A tryptophan, the largest of the amino acids, sits on a strand at one side of the site we are about to explore. Nearby, a helical stretch offers greasy side chains mixed with polar ones. The protein is an ArsR family transcriptional regulator from the TACK group, or possibly one domain of it.

Here is the target: MKTNLKHIILSKLNERKAIMDKELINSLKKDNYDFSLKELNFALLELEIGGLILTRWSGKDKRRIELIEKKGRGIEWE

And here is our starting binder, a nanobody: DVQLQESGGGLVQAGGSLRLSCAASGSVSNYLVMGWWRQAPGKEREFVARILSDGSTLLADSVKGRFTISIDSAENTLALQMNRLKPEDTAVYYCFALDDSLYWGQGTQVTVSS

Predicted complex (target, then binder):
């Protein structure tokens, strides 16, 4: 069964609020999660499309992954 | 390294149409995802659309019903058909492709005048 990468990524970001992609990859490997880089990149893309994270690139292969900490993305609490 | 090059941008009046193309140096069928992001001046980049290798698509709510994403296997290009353009669609449009890495094009300017 494939690992639910989106939930695991969010859990790790909840601890640190931001992480470099190399650090995230190392953390996932140390926890023995089974994933490919394609699966990781797709999970990150889905989280960013969903407004749960931001990614900021510093060159073509270095990205900083940040948890979005605001209450709701543009939605007011009632 | 994958090379992506966008084309088809330009100036168009509101209500008009443009078709963007993204040429890839590798086969477009080899990527898990291809798609488009855009960035207007002074704003964060915004997701526009993506297409998966199985042909399924996702478009941002702001462009649904107006934009269509597709793969042209014969030309080895990703396309974005943009209809009923609005001034708020004005941005630099970036092609992306995803496999073991995420690749970006250099961008093409789309300007929609009112």
């Amino acid at each position: 069964m494939k690992t639910n990468l989106k939930h695991i990524i969010l859990s790790k970001l909840n601890e640190r609020k931001a992480i470099m992609d190399k650090e995230l990859i190392n953390s996932l490997k140390k926890d023995n999660y089974d994933f490919s880089l394609k699966e990781l990149n797709f999970a990150l893309l889905e989280l960013e499309i969903g407004g749960l994270i931001l990614t900021r690139w510093s060159g073509k292969d270095k990205r900083r992954i940040e948890l979005i900490e605001k209450k709701g993305r543009g939605i007011e609490w009632e | 390294d994958v090379q992506l090059q966008e084309s088809g941008g330009g100036l168009v009046q509101a209500g008009g149409s443009l078709r963007l193309s993204c040429a890839a140096s590798g086969s477009v069928s080899n990527y898990l995802v291809m798609g488009w992001w855009r960035q207007a001046p002074g704003k964060e980049r915004e997701f526009v659309a993506r297409i998966l290798s199985d042909g399924s698509t996702l478009l941002a709510d702001s462009v649904k019903g107006r934009f269509t994403i597709s793969i042209d296997s014969a030309e080895n290009t990703l396309a974005l058909q943009m209809n009923r353009l609005k001034p708020e669609d004005t941005a630099v449009y970036y092609c992306f492709a995803l496999d073991d890495s995420l690749y970006w094009g250099q961008g093409t300017q789309v300007t929609v005048s009112s």

Nothing here is measured in a lab: every structure and every outcome is a computed prediction. Residues are numbered straight along each chain, without an antibody numbering scheme. We compare each variant with the reference, meaning the best design so far. That begins as the starting nanobody, whose framework residue W37 rests against target I49.

## Variant 1

We begin with L52R/D100M, in the binder's CDR2 and CDR3 loops, where neither original residue has a steady hold on the target. The pair probably leaves the binder binding less tightly. No reliable pose emerges, so we have no contacts to explain why.

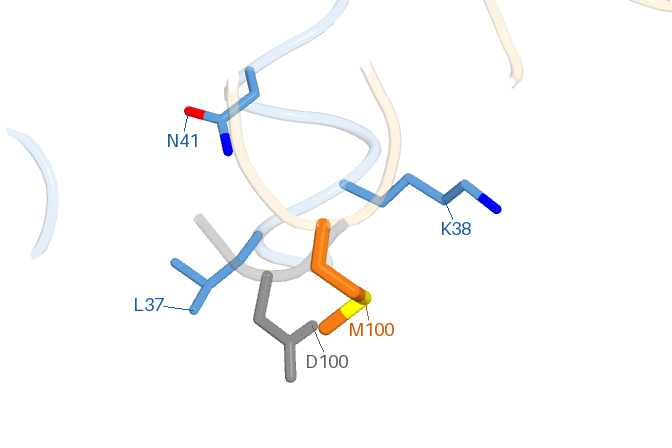
D100M is shown near target L37, K38 and N41, with the old side chain in gray, the new one in orange and target residues in blue. Each close-up shows one of several predicted models, with close polar atoms joined by dashes; the text counts only contacts that most of the models share.

## Variant 2

L52T/L58F/L102R replaces binder leucines in CDR2 and CDR3, none in regular contact with the target. This is likely a poorer binder than the reference. The complex is too uncertain to single out a swap.

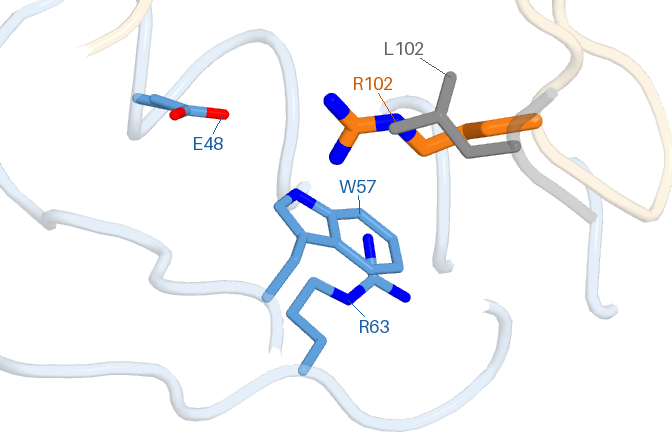
L102R is drawn with target E48, W57 and R63.

## Variant 3

L32T/D100Y changes binder residues in CDR1 and CDR3 that lack stable contacts. The predicted effect on binding is about neutral.

Yet the pose shifts. Binder T32 hydrogen-bonds to and packs against target K38, while Y100 leans on the same lysine and makes a backbone hydrogen bond to target N41. Binder V33 and L98 reach target L45 and F42, respectively. New contacts evidently need not add up to an advantage, and we keep the starting design.

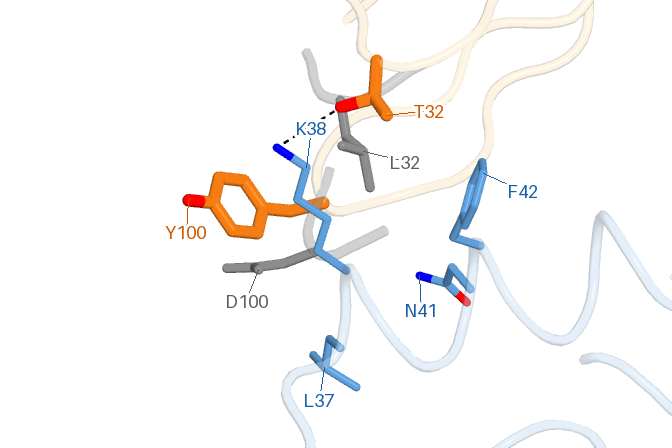
D100Y and L32T appear beside target L37, K38, N41 and F42.

## Variant 4

L52F/L102Q again alters binder leucines with no consistent partner. Relative to the reference, the modelled association is much weaker. With no dependable pose, we cannot tell whether the added ring or the polar amide matters more.

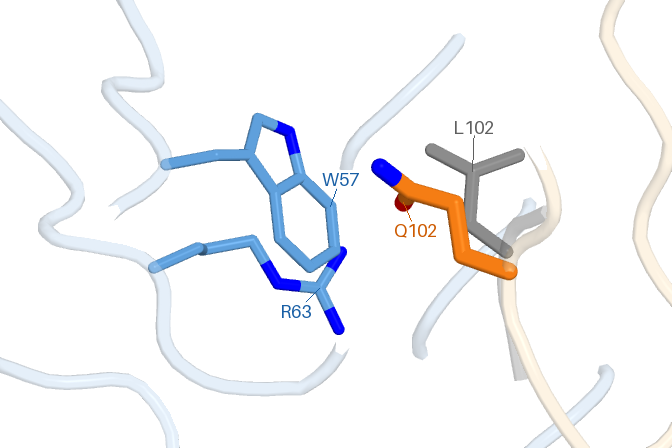
L102Q, overlaid on the reference pose, is shown with target W57 and R63.

## Variant 5

L58F/D99S/L102V changes one binder position in CDR2 and two in CDR3, all without steady contacts. These swaps should make binding far weaker. The binder finds no convincing placement, leaving the cause open.

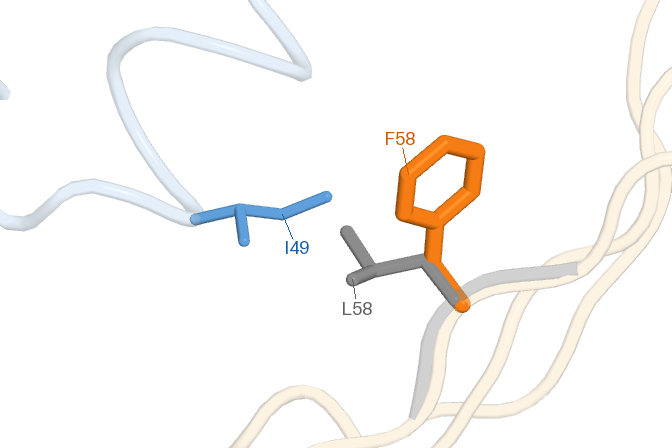
L58F is placed on the reference pose near target I49.

## Variant 6

L32Y/D99A adds an aromatic ring to CDR1 and removes a charge from CDR3, where the old residues make no lasting contact. The binder probably holds on much less tightly. The pose is unresolved, though we can note that this variant, like the previous one, gives up binder D99.

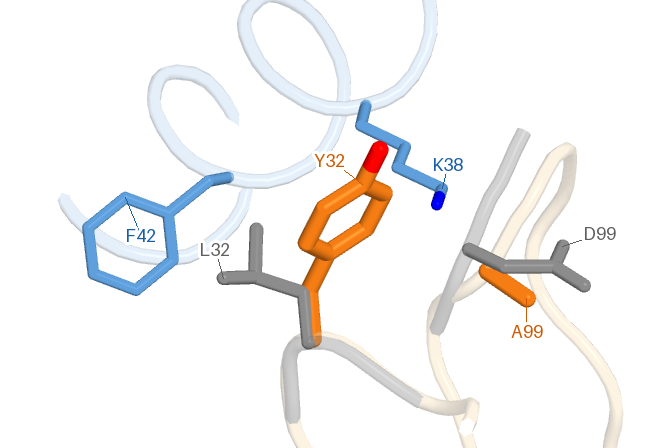
L32Y and D99A are laid onto the reference pose beside target K38 and F42.

## Variant 7

L58N/L102M trades binder leucines that have no firm contacts for an amide and a flexible hydrophobic chain. We likely get a poorer binder, with no trustworthy structure to say why.

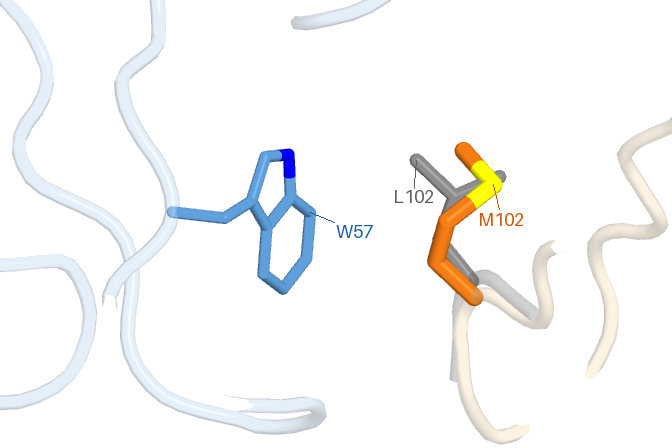
L102M is superimposed on the reference pose next to target W57.

## Variant 8

L98W/D99L makes the binder's CDR3 bulkier and greasier at neighbors that do not steadily engage the target. The computed verdict is strongly unfavorable. No clear pose forms, so extra hydrophobic surface apparently is not enough.

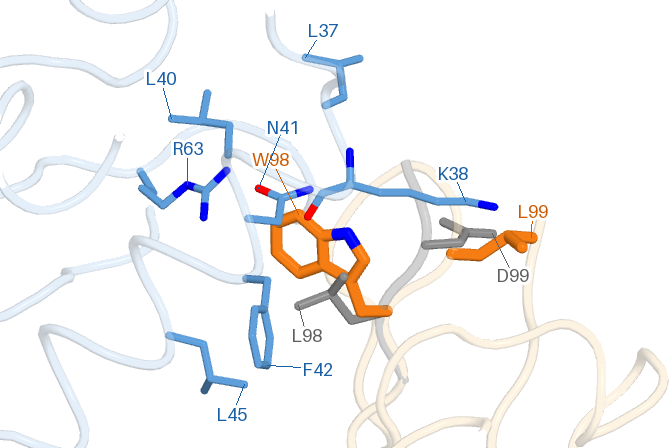
L98W and D99L, set on the reference pose, are shown with target residues including N41, F42 and L45.

## Variant 9

L32V/L98Y shrinks one binder leucine and gives another way to an aromatic ring; neither has a regular contact beforehand. Against the reference, the predicted association weakens sharply. The placement is again uncertain, and the starting design remains our reference.

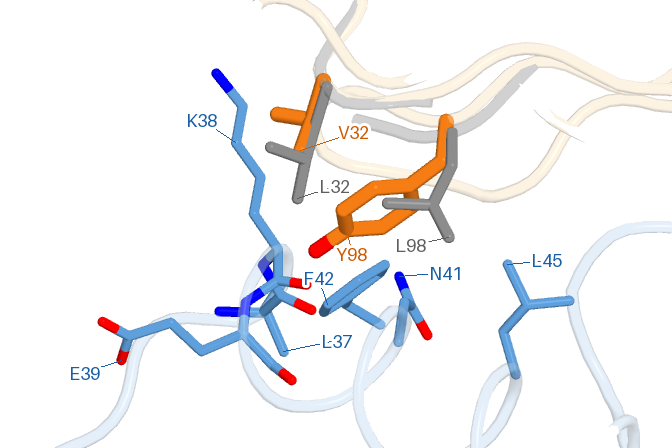
L98Y and L32V are overlaid on the reference pose near target K38, N41, F42 and L45.

## Variant 10

S29F/L102A puts a ring into CDR1 and trims a CDR3 side chain, both at binder positions without steady contacts. Adding this pair should make binding tighter.

The pose shifts, and binder A102 now packs against target W57. Binder V33 and L98 settle on target L45, and the backbone of D99 hydrogen-bonds to target N41. F29 itself has no stable contact. The gain may come from reseating the whole binder, but we cannot divide the credit. Both swaps enter the new reference.

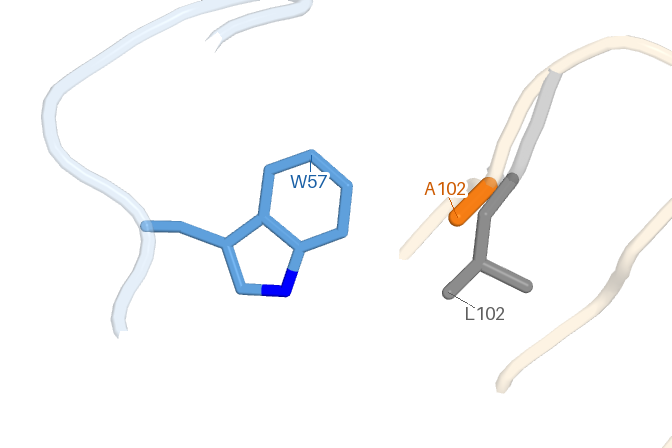
L102A is shown against target W57.

## Variant 11

Now consider L98N/D100E. Binder L98 lies on target N41 and L45, while D100 lies on target L37 and K38, with a backbone hydrogen bond to N41. The swaps probably loosen binding a great deal.

E100 preserves the aspartate's contacts. N98 hydrogen-bonds to the backbone of target N41 but gives up the leucine's packing. Elsewhere, binder W37 gains target I49 and binder W104 loses target W57. A plausible reading is that a hydrogen bond poorly replaces hydrophobic cover over target L45.

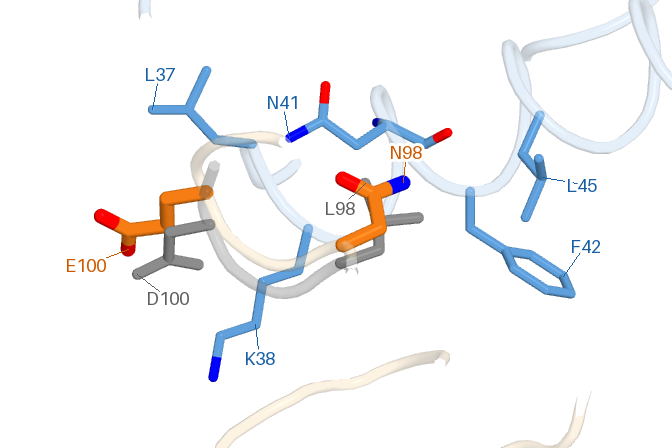
D100E and L98N are drawn with target L37, K38, N41, F42 and L45.

## Variant 12

L32F/L98F/A102F brings in three phenylalanines. Beforehand, binder L32 touches target F42, L98 touches N41 and L45, and A102 touches W57. The result is likely a better binder than the reference.

Each ring keeps the old partners and extends its reach: F32 to target K38, F98 to F42, and F102 to N41. Binder W37 picks up target L45, and D100 exchanges packing on target K38 for a hydrogen bond to its backbone, although V33 leaves L45. Broad, flat rings plausibly suit the target's aromatics and the greasy stem of its lysine. We carry all three forward.

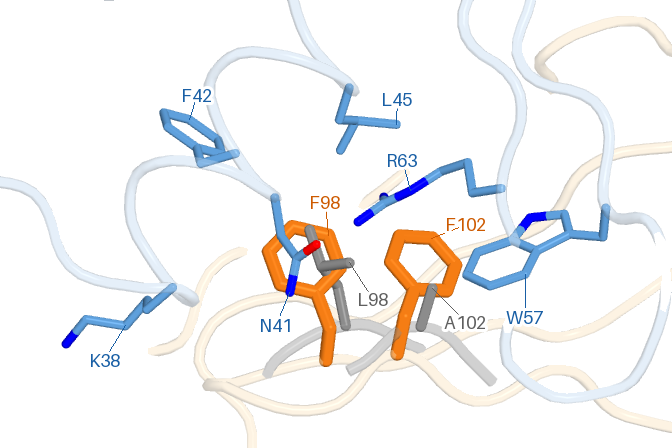
L98F and A102F are shown among target K38, N41, F42, L45, W57 and R63.

## Variant 13

F98L/F102L turns two of those rings into leucines. Binder F98 covers target N41, F42 and L45, and F102 spans N41 and W57. The prediction for binding comes back unfavorable.

L98 no longer reaches target L45, and L102 only grazes its partners. Binder L58 also loses target I49, D99 its bond to N41, and D100 its packing on L37. This suggests that the pair of rings supplies a shape and reach that greasiness alone does not.

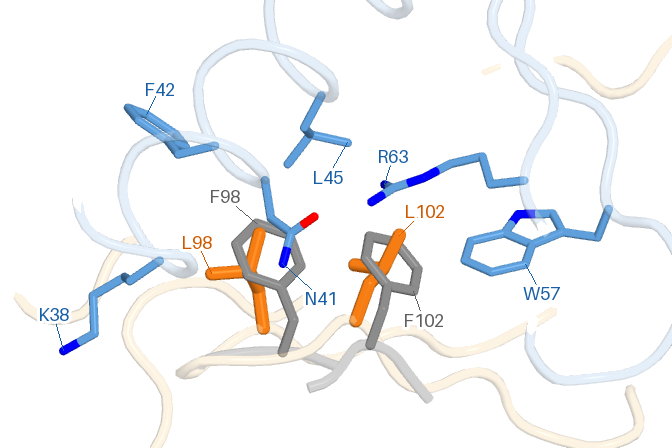
F98L and F102L appear with target K38, N41, F42, L45, W57 and R63.

## Variant 14

In F32L/D99Y, we replace binder F32, which rests on target K38 and F42, and D99, whose backbone bonds to target N41. Compared with the reference, the computed association is far weaker, and no credible pose remains. Tyrosine could in principle make the same backbone bond, so an altered loop shape or the missing CDR1 ring may be responsible.

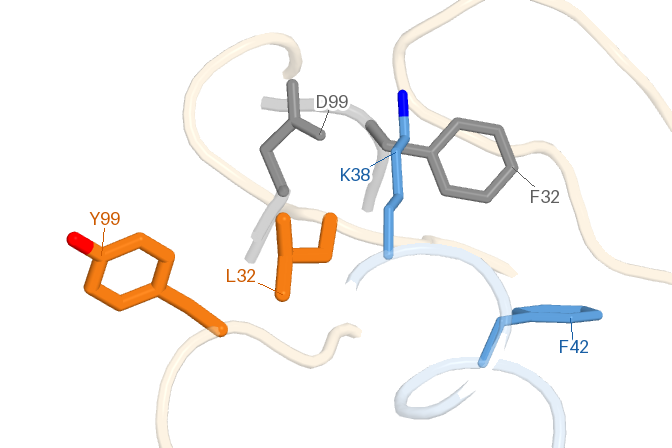
F32L and D99Y are shown with target K38 and F42.

## Variant 15

F32L/V33A/F102L shrinks binder F32, on target K38 and F42; V33, also on F42; and F102, on N41 and W57. This should weaken binding greatly. The binder has no well-defined position, perhaps because packing thins around both target aromatics at once.

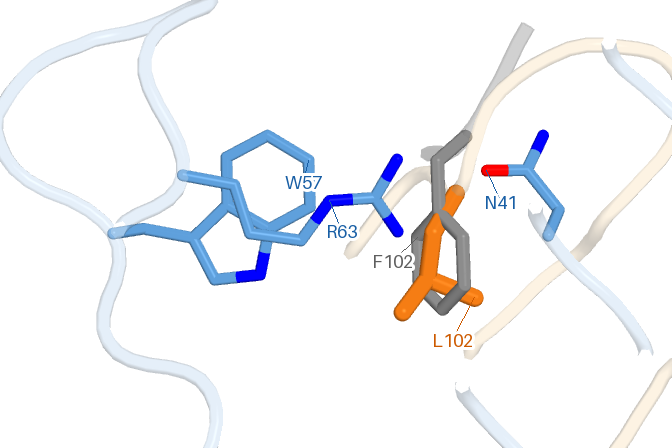
F102L is laid onto the reference pose beside target N41, W57 and R63.

## Variant 16

Next comes F96L/D100Y. Binder F96 packs against target L45, while D100 touches target L37 and hydrogen-bonds with K38 and N41. Binding is probably much looser.

L96 hardly reaches L45. Y100 packs on target K38 and F42 and retains the backbone bond to N41, but loses L37 and the bond to K38. Around them, contacts reshuffle: binder D1 gains a salt bridge to target K60, V33 moves from target F42 to L45, W37 trades target E48 for I49, and F32 leaves K38. D100Y was part of a neutral variant earlier, so its cost may depend on context, or F96L may be the problem.

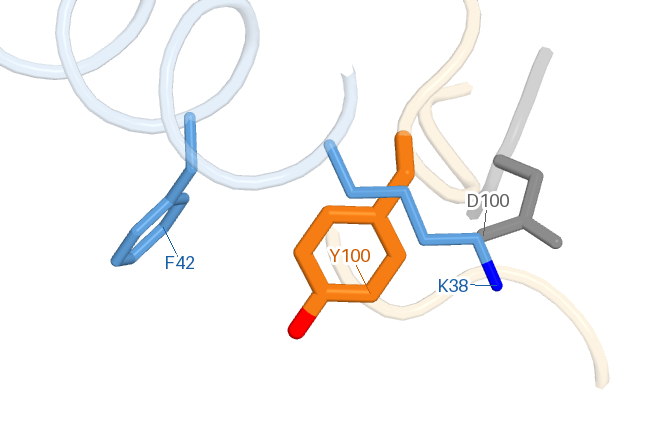
D100Y is shown near target K38 and F42, with the old binder laid onto the new pose.

## Variant 17

D100W/S101N replaces that same binder aspartate, with its contacts to target L37, K38 and N41, and a serine that just brushes N41. This is likely a far poorer binder. There is no reliable pose, but a tryptophan may be hard to accommodate where the aspartate bonds to the target's backbone.

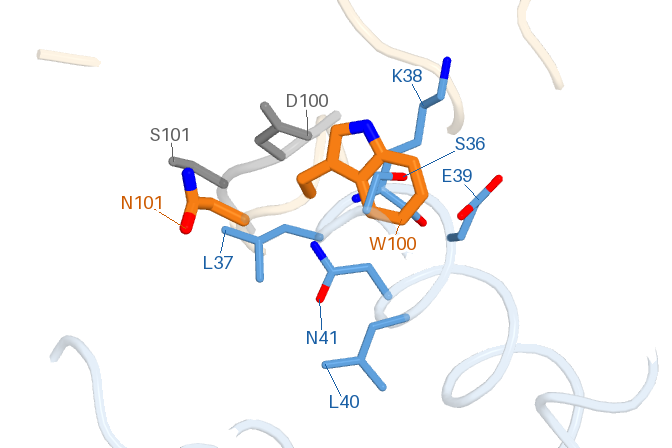
D100W and S101N are overlaid on the reference pose along target S36 through N41.

## Variant 18

F32G/D99L removes the binder ring lying on target K38 and F42 and changes the residue whose backbone bonds to N41. The predicted effect is heavily unfavorable, with no settled pose. Glycine offers no side chain to pack and makes a loop more flexible, though losing D99 could matter as well.

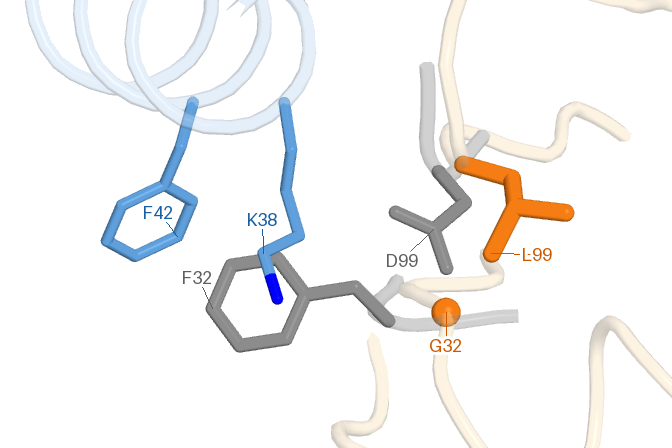
F32G and D99L are placed on the reference pose near target K38 and F42.

## Variant 19

V33I/F102D enlarges binder V33, which touches target F42, and puts a charge in place of F102, which touches N41 and W57. Relative to the reference, the association is expected to weaken severely. The pose is uncertain, but a carboxylate would be a poor substitute for a ring against tryptophan.

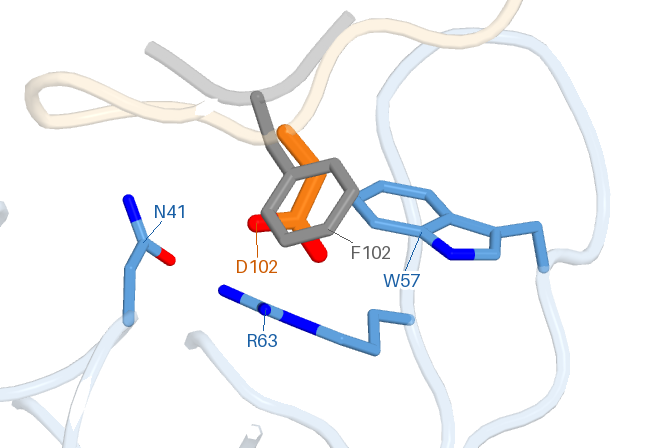
F102D is superimposed on the reference pose with target N41, W57 and R63.

## What the target wants

Our best design is variant 12, which carries S29F/L32F/L98F/L102F relative to the start. It is predicted to bind far better than the starting nanobody, with moderate confidence in the modelled interface.

Its sequence is: DVQLQESGGGLVQAGGSLRLSCAASGSVFNYFVMGWWRQAPGKEREFVARILSDGSTLLADSVKGRFTISIDSAENTLALQMNRLKPEDTAVYYCFAFDDSFYWGQGTQVTVSS

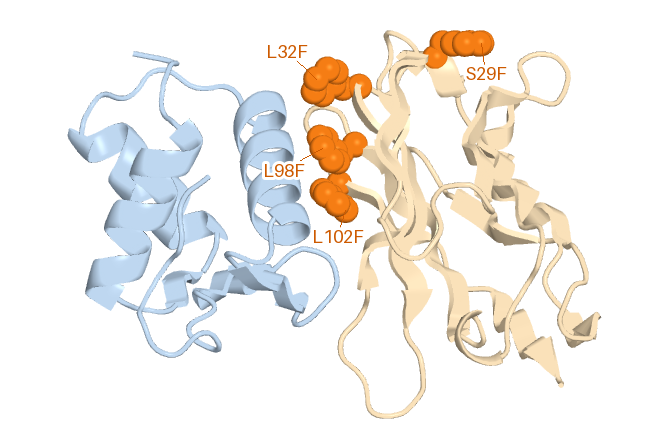
The whole complex is shown with the target in pale blue, the binder in pale orange and the side chains that differ from the start as orange spheres.

The predictions favor broad hydrophobic cover over target F42, L45 and W57. Binder F32, V33, L52 and F98 gather around F42; W37, F96 and F98 cover L45; and F102 and W104 meet W57. Binder F47 and L58 add packing on target I49. Phenylalanine is the favored choice at binder positions 32, 98 and 102, although the evidence comes from combined swaps, and the role of F29 remains unexplained.

Polar contacts flank this patch. The backbones of binder D99 and D100 bond to target N41, and D100 also bonds to the backbone of K38. In the untouched framework, binder E44 forms a salt bridge with target R56, while binder R45 forms one with target E48 and hydrogen-bonds to T55.

The predictions argue against shrinking the interface rings, putting polar side chains at binder 98 or 102, or adding bulk indiscriminately. They also favor keeping both aspartates: no variant changing D100 comes out ahead, and every variant changing D99 fares far worse, though always in company with other swaps.